Fitting a nanobody to an EthD domain-containing protein

How can a binder grip a surface where polar backbone, greasy side chains and charges lie side by side? This site, on an EthD domain-containing protein from Actinomycetes, combines a β-strand, neighbouring helices and a connecting loop. Polar groups that give up water need new partners, while nonpolar ones need a close fit. All structures and outcomes here come from computation, with no affinity ever measured.

Target sequence: MSYQISVCYGTPDDPAAFDEYYRTTHVPLAAKVPGLAGLSWGKCRSLDGSEPQFYAVAQLRFATEADLQQALASPEMKAAGKDVRNFATGGASMFVQQLESPLS

Starting nanobody: EVQLVESGGGLVQPGGSLRLSCAASGVTSNIVLTGWFRQAPGKGREFVATHVNIGGIVRTNYADSVKGRFTISRDNAGNSVYLQMNSLRAEDTAVYYCLFVVDVSSDTIDLEFYWGQGTQVTVSS

Structure prediction before any mutation:
Amino acid sequence: MSYQISVCYGTPDDPAAFDEYYRTTHVPLAAKVPGLAGLSWGKCRSLDGSEPQFYAVAQLRFATEADLQQALASPEMKAAGKDVRNFATGGASMFVQQLESPLS
Amino acid sequence: EVQLVESGGGLVQPGGSLRLSCAASGVTSNIVLTGWFRQAPGKGREFVATHVNIGGIVRTNYADSVKGRFTISRDNAGNSVYLQMNSLRAEDTAVYYCLFVVDVSSDTIDLEFYWGQGTQVTVSS
């Protein structure tokens, strides 16, 4: 059982600039968020070969609800959220989910 | 498995110094970021310092409250990170946690965050 924040990015004006900024600037800033258990990011492709609804998706993973709630209230999360405007020209959608462990 | 061992905490008077150490074992992938966080009683865990090495370029960052007093360093050969804390103040009293961030992917970004269990620093006259 774990928790994650998912960030779905729309297609940016300049995909190469998005990728470089995300890797070199945004990730180190996001790593300052207290209590992260993991961070994943990848570009999307549709299963049918059409243009995907989102350009890329990131997951910020937390081991406990307490870690998630502390992170959401942190100034480091506010800074990471404000930084999104510096690269996400196609927008960003964010949501939280509890991940179930069906075979535990 | 990855295990982190913190040491070097303790009781010290204001103006004193301490050096925290954190050693990682079981790391089989690239360490892309190391750092220190702290949590005072009744407060959330907060960022203190990070050490990042991207393409051979080292960057360090510090919380404003510790700039000029704390220094993060890393022993690449030993998989250890250190925090030299000088001119300590009562407000620095907290449990200090080390962090190792490991990239477990070869072609995307997939980071695992490993946290120490914490070492107590108490600054009191």

Numbering runs sequentially along each chain, without an antibody scheme. The nanobody's CDR3 loop starts out paired backbone to backbone with target Ala37, Leu39 and Trp41. Every substitution is in the nanobody, and each mutant is compared with its parent, the best design so far.

Q: Val104 in CDR3 has no steady target contact. What does V104Y do?

A: The modelled interaction gets stronger, and this mutant becomes the parent. Tyr104 makes no steady contact either. Binder Ile54 gains packing against target Pro28, while binder Asp110 loses its salt bridge to target Arg61, so the benefit may be indirect.

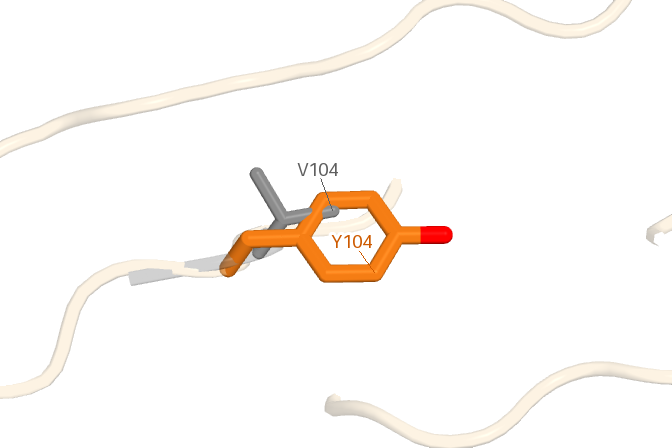
V104Y, old side chain gray and new orange, with no target residue (blue in these close-ups) near enough to draw. Each close-up shows one of several predicted models, with close polar atoms joined by dashes; some don't hold up in repeat predictions, and the text doesn't count them.

Q: Leu33 in CDR1 touches target Ala31. In CDR2, Ile54 meets target Arg23, Thr24 and Pro28, while Gly55 has no steady partner. Phe113 in CDR3 covers target Ala31 and Leu36 to Gly38. How does L33Y/I54M/G55L/F113Y fare?

A: The modelled interaction is far weaker, with no reliable pose. Added bulk may crowd the interface, but no single substitution can be blamed.

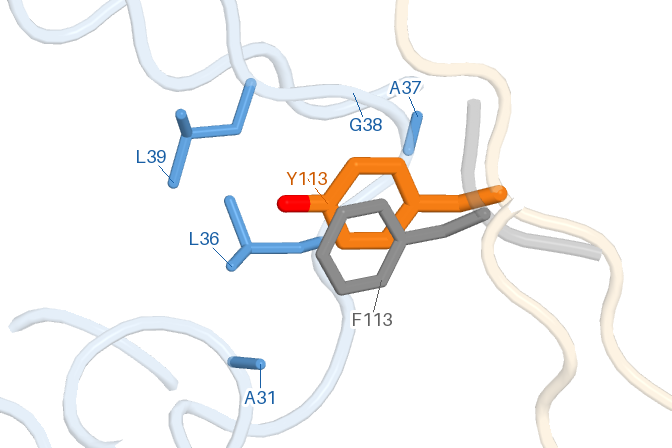
F113Y, overlaid on the parent's pose, beside target Ala31 and Leu36 to Leu39.

Q: Binder Arg59 hydrogen-bonds to target Thr24's backbone, and binder Asp110 to target Ser40. What if they change along with Leu33 and Phe113, in L33M/R59Q/D110T/F113V?

A: Again the modelled interaction weakens greatly, leaving the placement uncertain. Valine could cover less surface than phenylalanine, though the other substitutions may matter too.

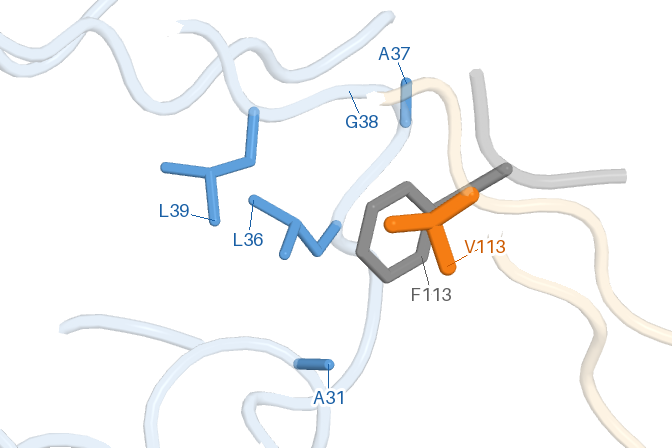
F113V beside target Ala31 and Leu36 to Leu39.

Q: What about L33I alone, which replaces the leucine against target Ala31 with its isomer?

A: A much stronger modelled interaction makes this the new parent. Ile33 still touches Ala31, so the contacts do not explain the gain. Branching nearer the backbone may help support the binder's loops.

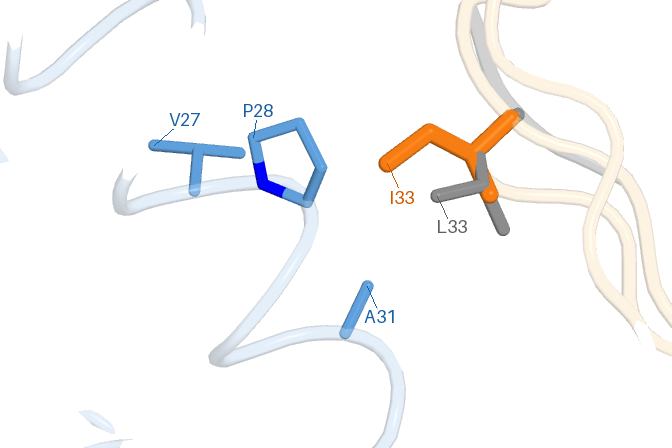
L33I near target Val27, Pro28 and Ala31.

Q: Ile54 now rests against target Arg23 and Pro28, and Leu111 in CDR3 packs and pairs with target Leu39. Gly55 and Asp103 lack steady contacts. What follows from I54F/G55A/D103N/L111F?

A: The modelled interaction strengthens, and all four carry forward. Phe54 meets target Arg23 and Val27, Ala55 touches Arg23, and Phe111 reaches Val27 while keeping its hold on Leu39. Asn103 has no steady partner. Nearby contacts shift: binder Thr108 bonds to target Trp41's backbone, and Ile33 eases away from target Ala31. Two rings around Val27 plausibly bury more nonpolar surface, but the credit belongs to the group.

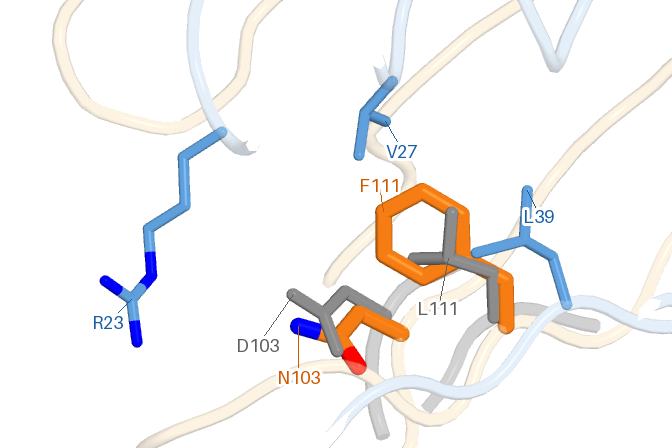
L111F and D103N, with target Arg23, Val27 and Leu39.

Q: Ile33 only grazes target Ala31, Ala55 touches target Arg23, Phe111 spans target Val27 and Leu39, and Glu112 forms a salt bridge with target Arg61. What does I33L/A55G/F111L/E112R bring?

A: It leaves the modelled interaction much weaker. Leu111 misses Val27, Gly55 hardly touches the helix, and Arg112 loses the bridge, although binder Asp110 forms one instead. Leu33 still grazes Ala31. Undoing the earlier L33I gain probably contributes, and lost packing may add to the cost.

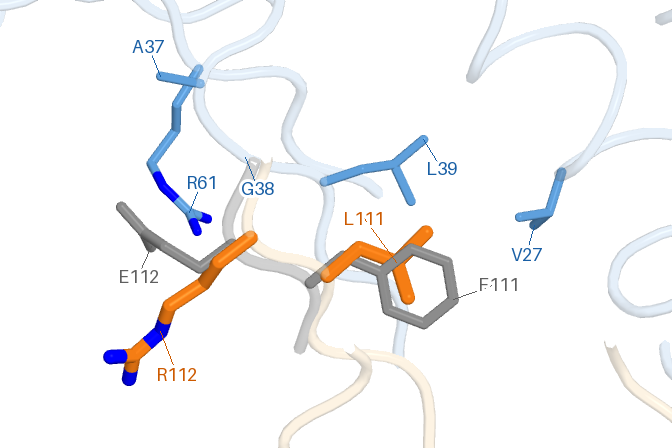
F111L and E112R, with target Val27, Leu39 and Arg61.

Q: Phe54 meets target Arg23 and Val27, Thr108 bonds to target Trp41, Ile109 packs against target Tyr22 and Leu39 to Trp41, and Phe113 covers target Ala31 and Leu36 to Leu39. How does F54L/T108S/I109V/F113W compare?

A: The modelled interaction falls off sharply, and no trustworthy pose emerges. Three packing residues change size together, so the cause remains open.

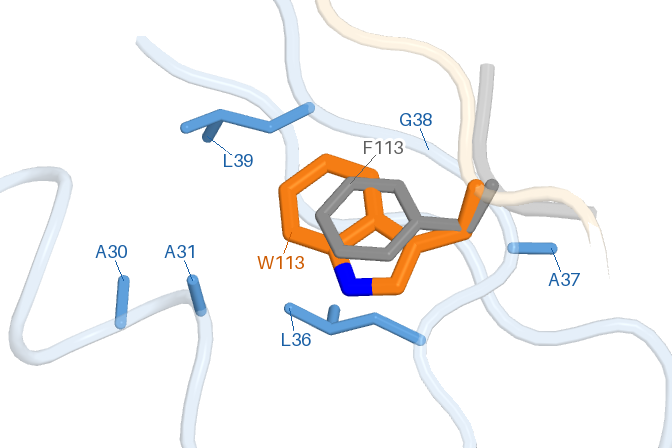
F113W beside target Ala30, Ala31 and Leu36 to Leu39.

Q: Ala55 lies against target Arg23. What happens with A55G by itself?

A: The modelled interaction is about the same, and the parent stays. Gly55 merely brushes target Thr24, suggesting that alanine's methyl group adds little.

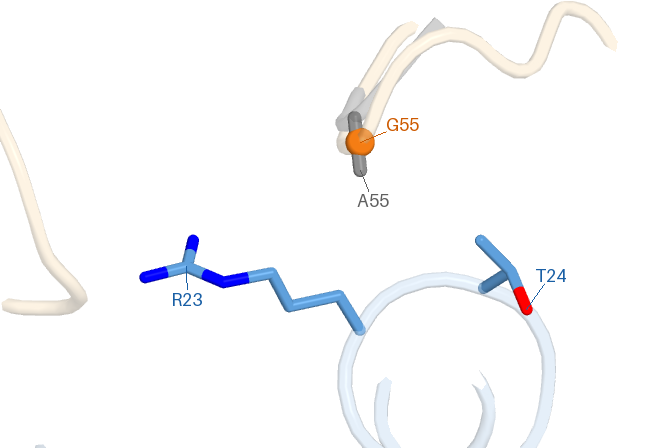
A55G beside target Arg23 and Thr24.

Q: Val52 in CDR2 packs against target Pro28. What is the effect of V52P?

A: The modelled interaction becomes far weaker, without a dependable pose. Proline restricts the backbone and lacks an amide hydrogen, so it may distort CDR2.

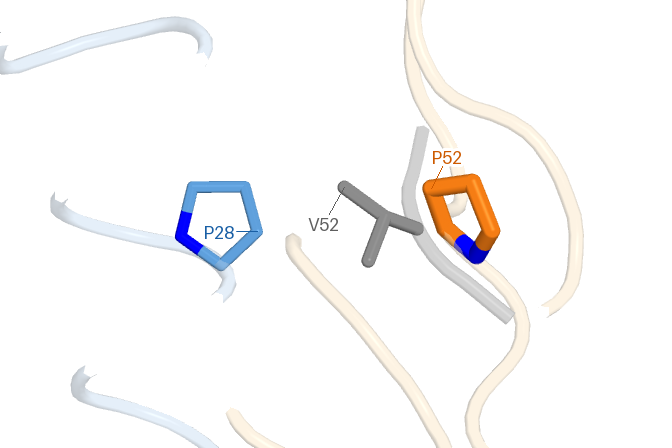
V52P, overlaid on the parent's pose, beside target Pro28.

Q: Glu112 pairs with target Arg61. How does the shorter acid in E112D do?

A: The modelled interaction holds level, so Glu112 stays. Asp112 keeps the salt bridge, and new hydrogen bonds from binder Asp110 and Phe111 bring no net gain. Either acid apparently reaches.

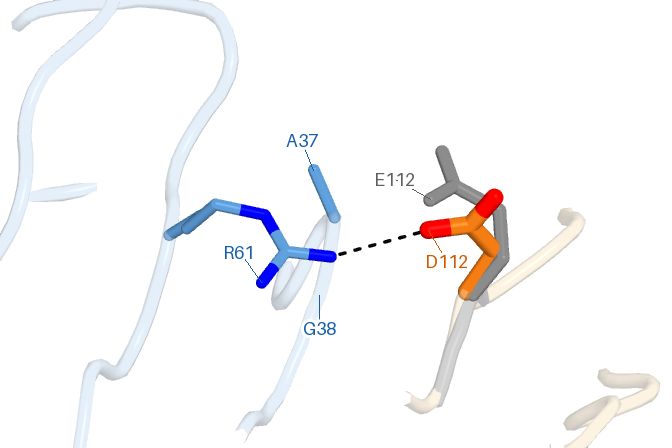
E112D near target Ala37, Gly38 and Arg61.

Q: Ile33 has only glancing contact with target Ala31. What does I33S do?

A: It greatly weakens the modelled interaction, and the pose becomes uncertain. Since leucine also does worse here, isoleucine's particular nonpolar shape may support the binder's own structure.

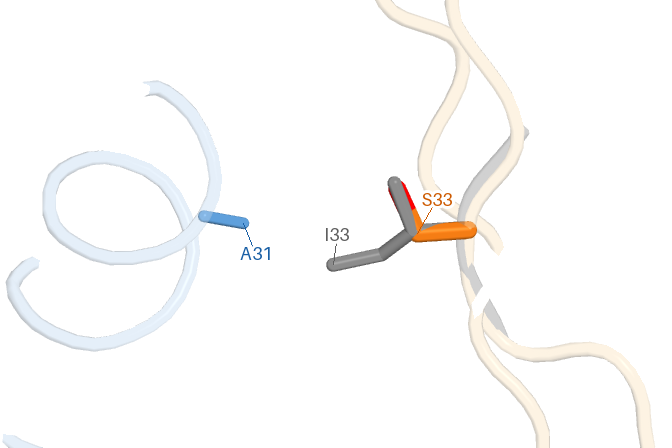
I33S, overlaid on the parent's pose, near target Ala31.

Q: Thr108 hydrogen-bonds to the backbone of target Trp41. What comes of T108S alone?

A: Little changes in the modelled interaction, and the parent is kept. Ser108 makes the same bond, so threonine's methyl seems dispensable.

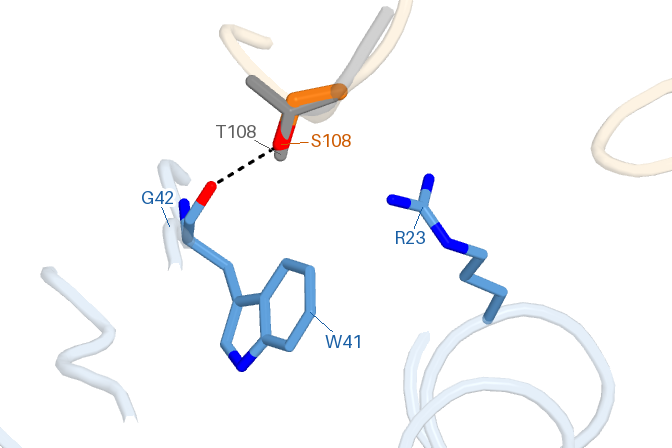
T108S near target Arg23, Trp41 and Gly42.

Q: Leu99 in CDR3 scarcely touches target Ala31. What about L99E?

A: The modelled interaction gets weaker. Glu99 is just as marginal a contact, so the reason is unclear; a partly buried charge may be costly.

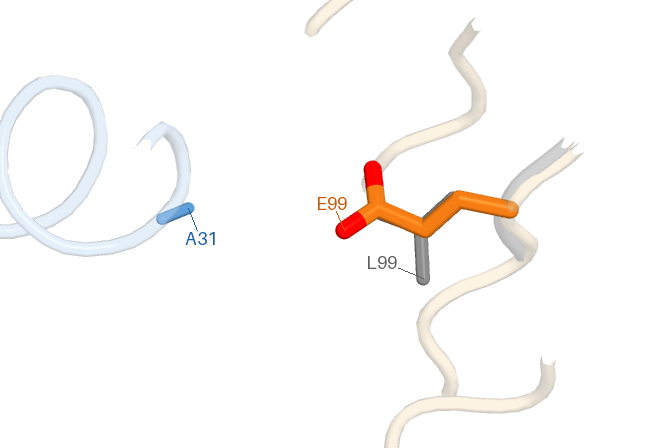
L99E near target Ala31.

Q: T108V swaps the hydroxyl that bonds to target Trp41 for a methyl. How does it fare?

A: The modelled interaction is essentially unchanged, and Thr108 stays. Val108 only skims target Trp41 and Gly42, so the lost hydrogen bond appears to be worth little.

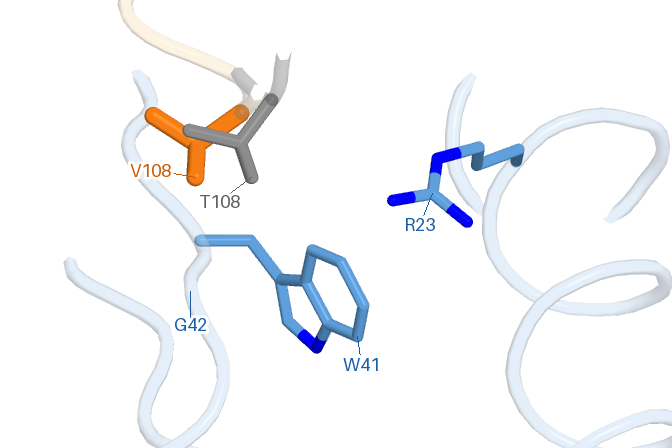
T108V near target Arg23, Trp41 and Gly42.

Q: Ile109 pairs its backbone with target Trp41 and packs against it and target Tyr22, Leu39 and Ser40. What does I109A change?

A: The modelled interaction is much weaker. Ala109 keeps the backbone bond but packs only against Trp41, and binder Thr108 and Phe113 each lose a contact. Strand pairing seems to need a substantial nonpolar side chain alongside it.

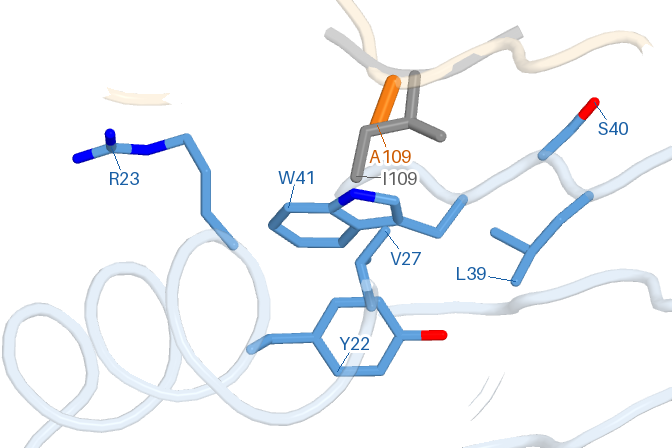
I109A with target Tyr22, Leu39, Ser40 and Trp41.

Q: E112K reverses the charge of the glutamate paired with target Arg61. What results?

A: The modelled interaction stays much as it was, and so does the parent. Lys112 loses the bridge and just brushes target Ala37. Water may compete well for these charges, leaving the pair little net value.

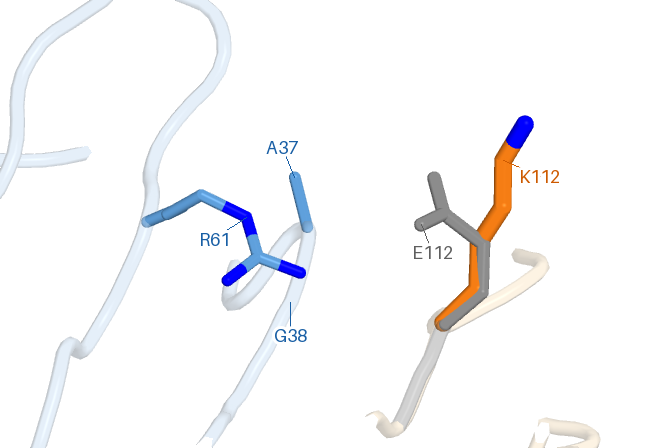
E112K near target Ala37, Gly38 and Arg61.

Q: Val52 touches target Pro28, Ile57 touches target Thr24, Asp110 grazes target Leu39 and Ser40, and Phe113 covers target Ala31 and Leu36 to Leu39. What does V52P/I57V/D110W/F113I do?

A: A far weaker modelled interaction results, with no credible pose. V52P does this alone, so the other three cannot be judged.

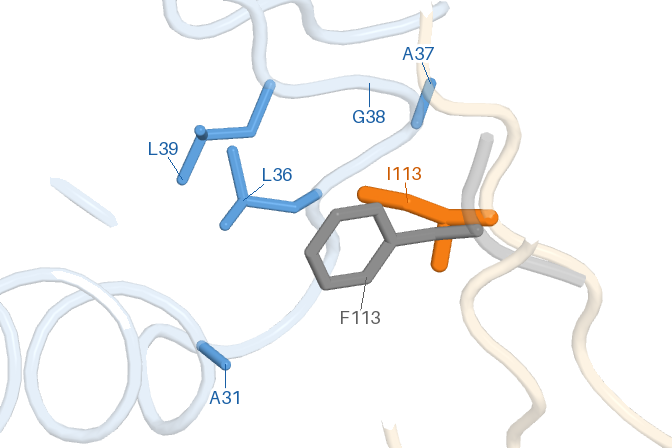
F113I, overlaid on the parent's pose, beside target Ala31 and Leu36 to Leu39.

The best design overall carries L33I/I54F/G55A/D103N/V104Y/L111F. Its modelled interaction is far stronger than the starting nanobody's, and its interface is confidently predicted.

Final nanobody: EVQLVESGGGLVQPGGSLRLSCAASGVTSNIVITGWFRQAPGKGREFVATHVNFAGIVRTNYADSVKGRFTISRDNAGNSVYLQMNSLRAEDTAVYYCLFVVNYSSDTIDFEFYWGQGTQVTVSS

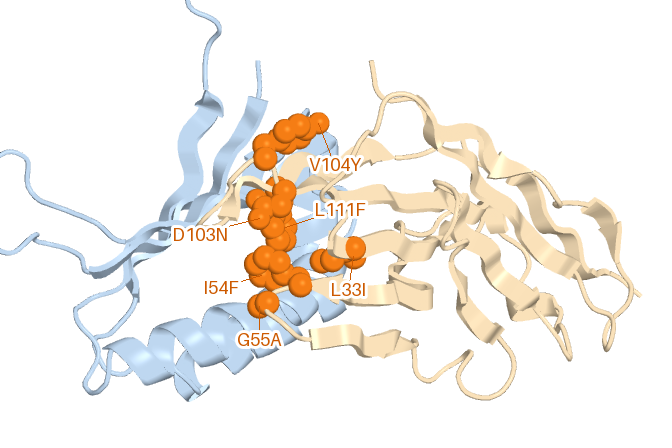
The final complex, target pale blue and binder pale orange, with substituted side chains as orange spheres.

The predictions favor a CDR3 that pairs with the target strand and covers it with nonpolar side chains. Binder Ile109, against target Tyr22, Leu39 and Trp41, has the clearest support. Phe111 and Phe54 flank target Val27, although their benefit appears only within a group. Phe113 spans target Ala31 and Leu36 to Leu39; every mutant replacing it does far worse, but none changes it alone. Framework Phe37, Phe47 and Trp115, never varied, add contacts around target Lys32 to Leu36.

Ile33 and Tyr104 are also favored despite little direct contact, whereas binder positions 55, 108 and 112 accept each single substitution tried, even at the cost of a hydrogen bond or salt bridge. The predictions argue against alanine at 109, leucine or serine at 33, proline at 52 and glutamate at 99.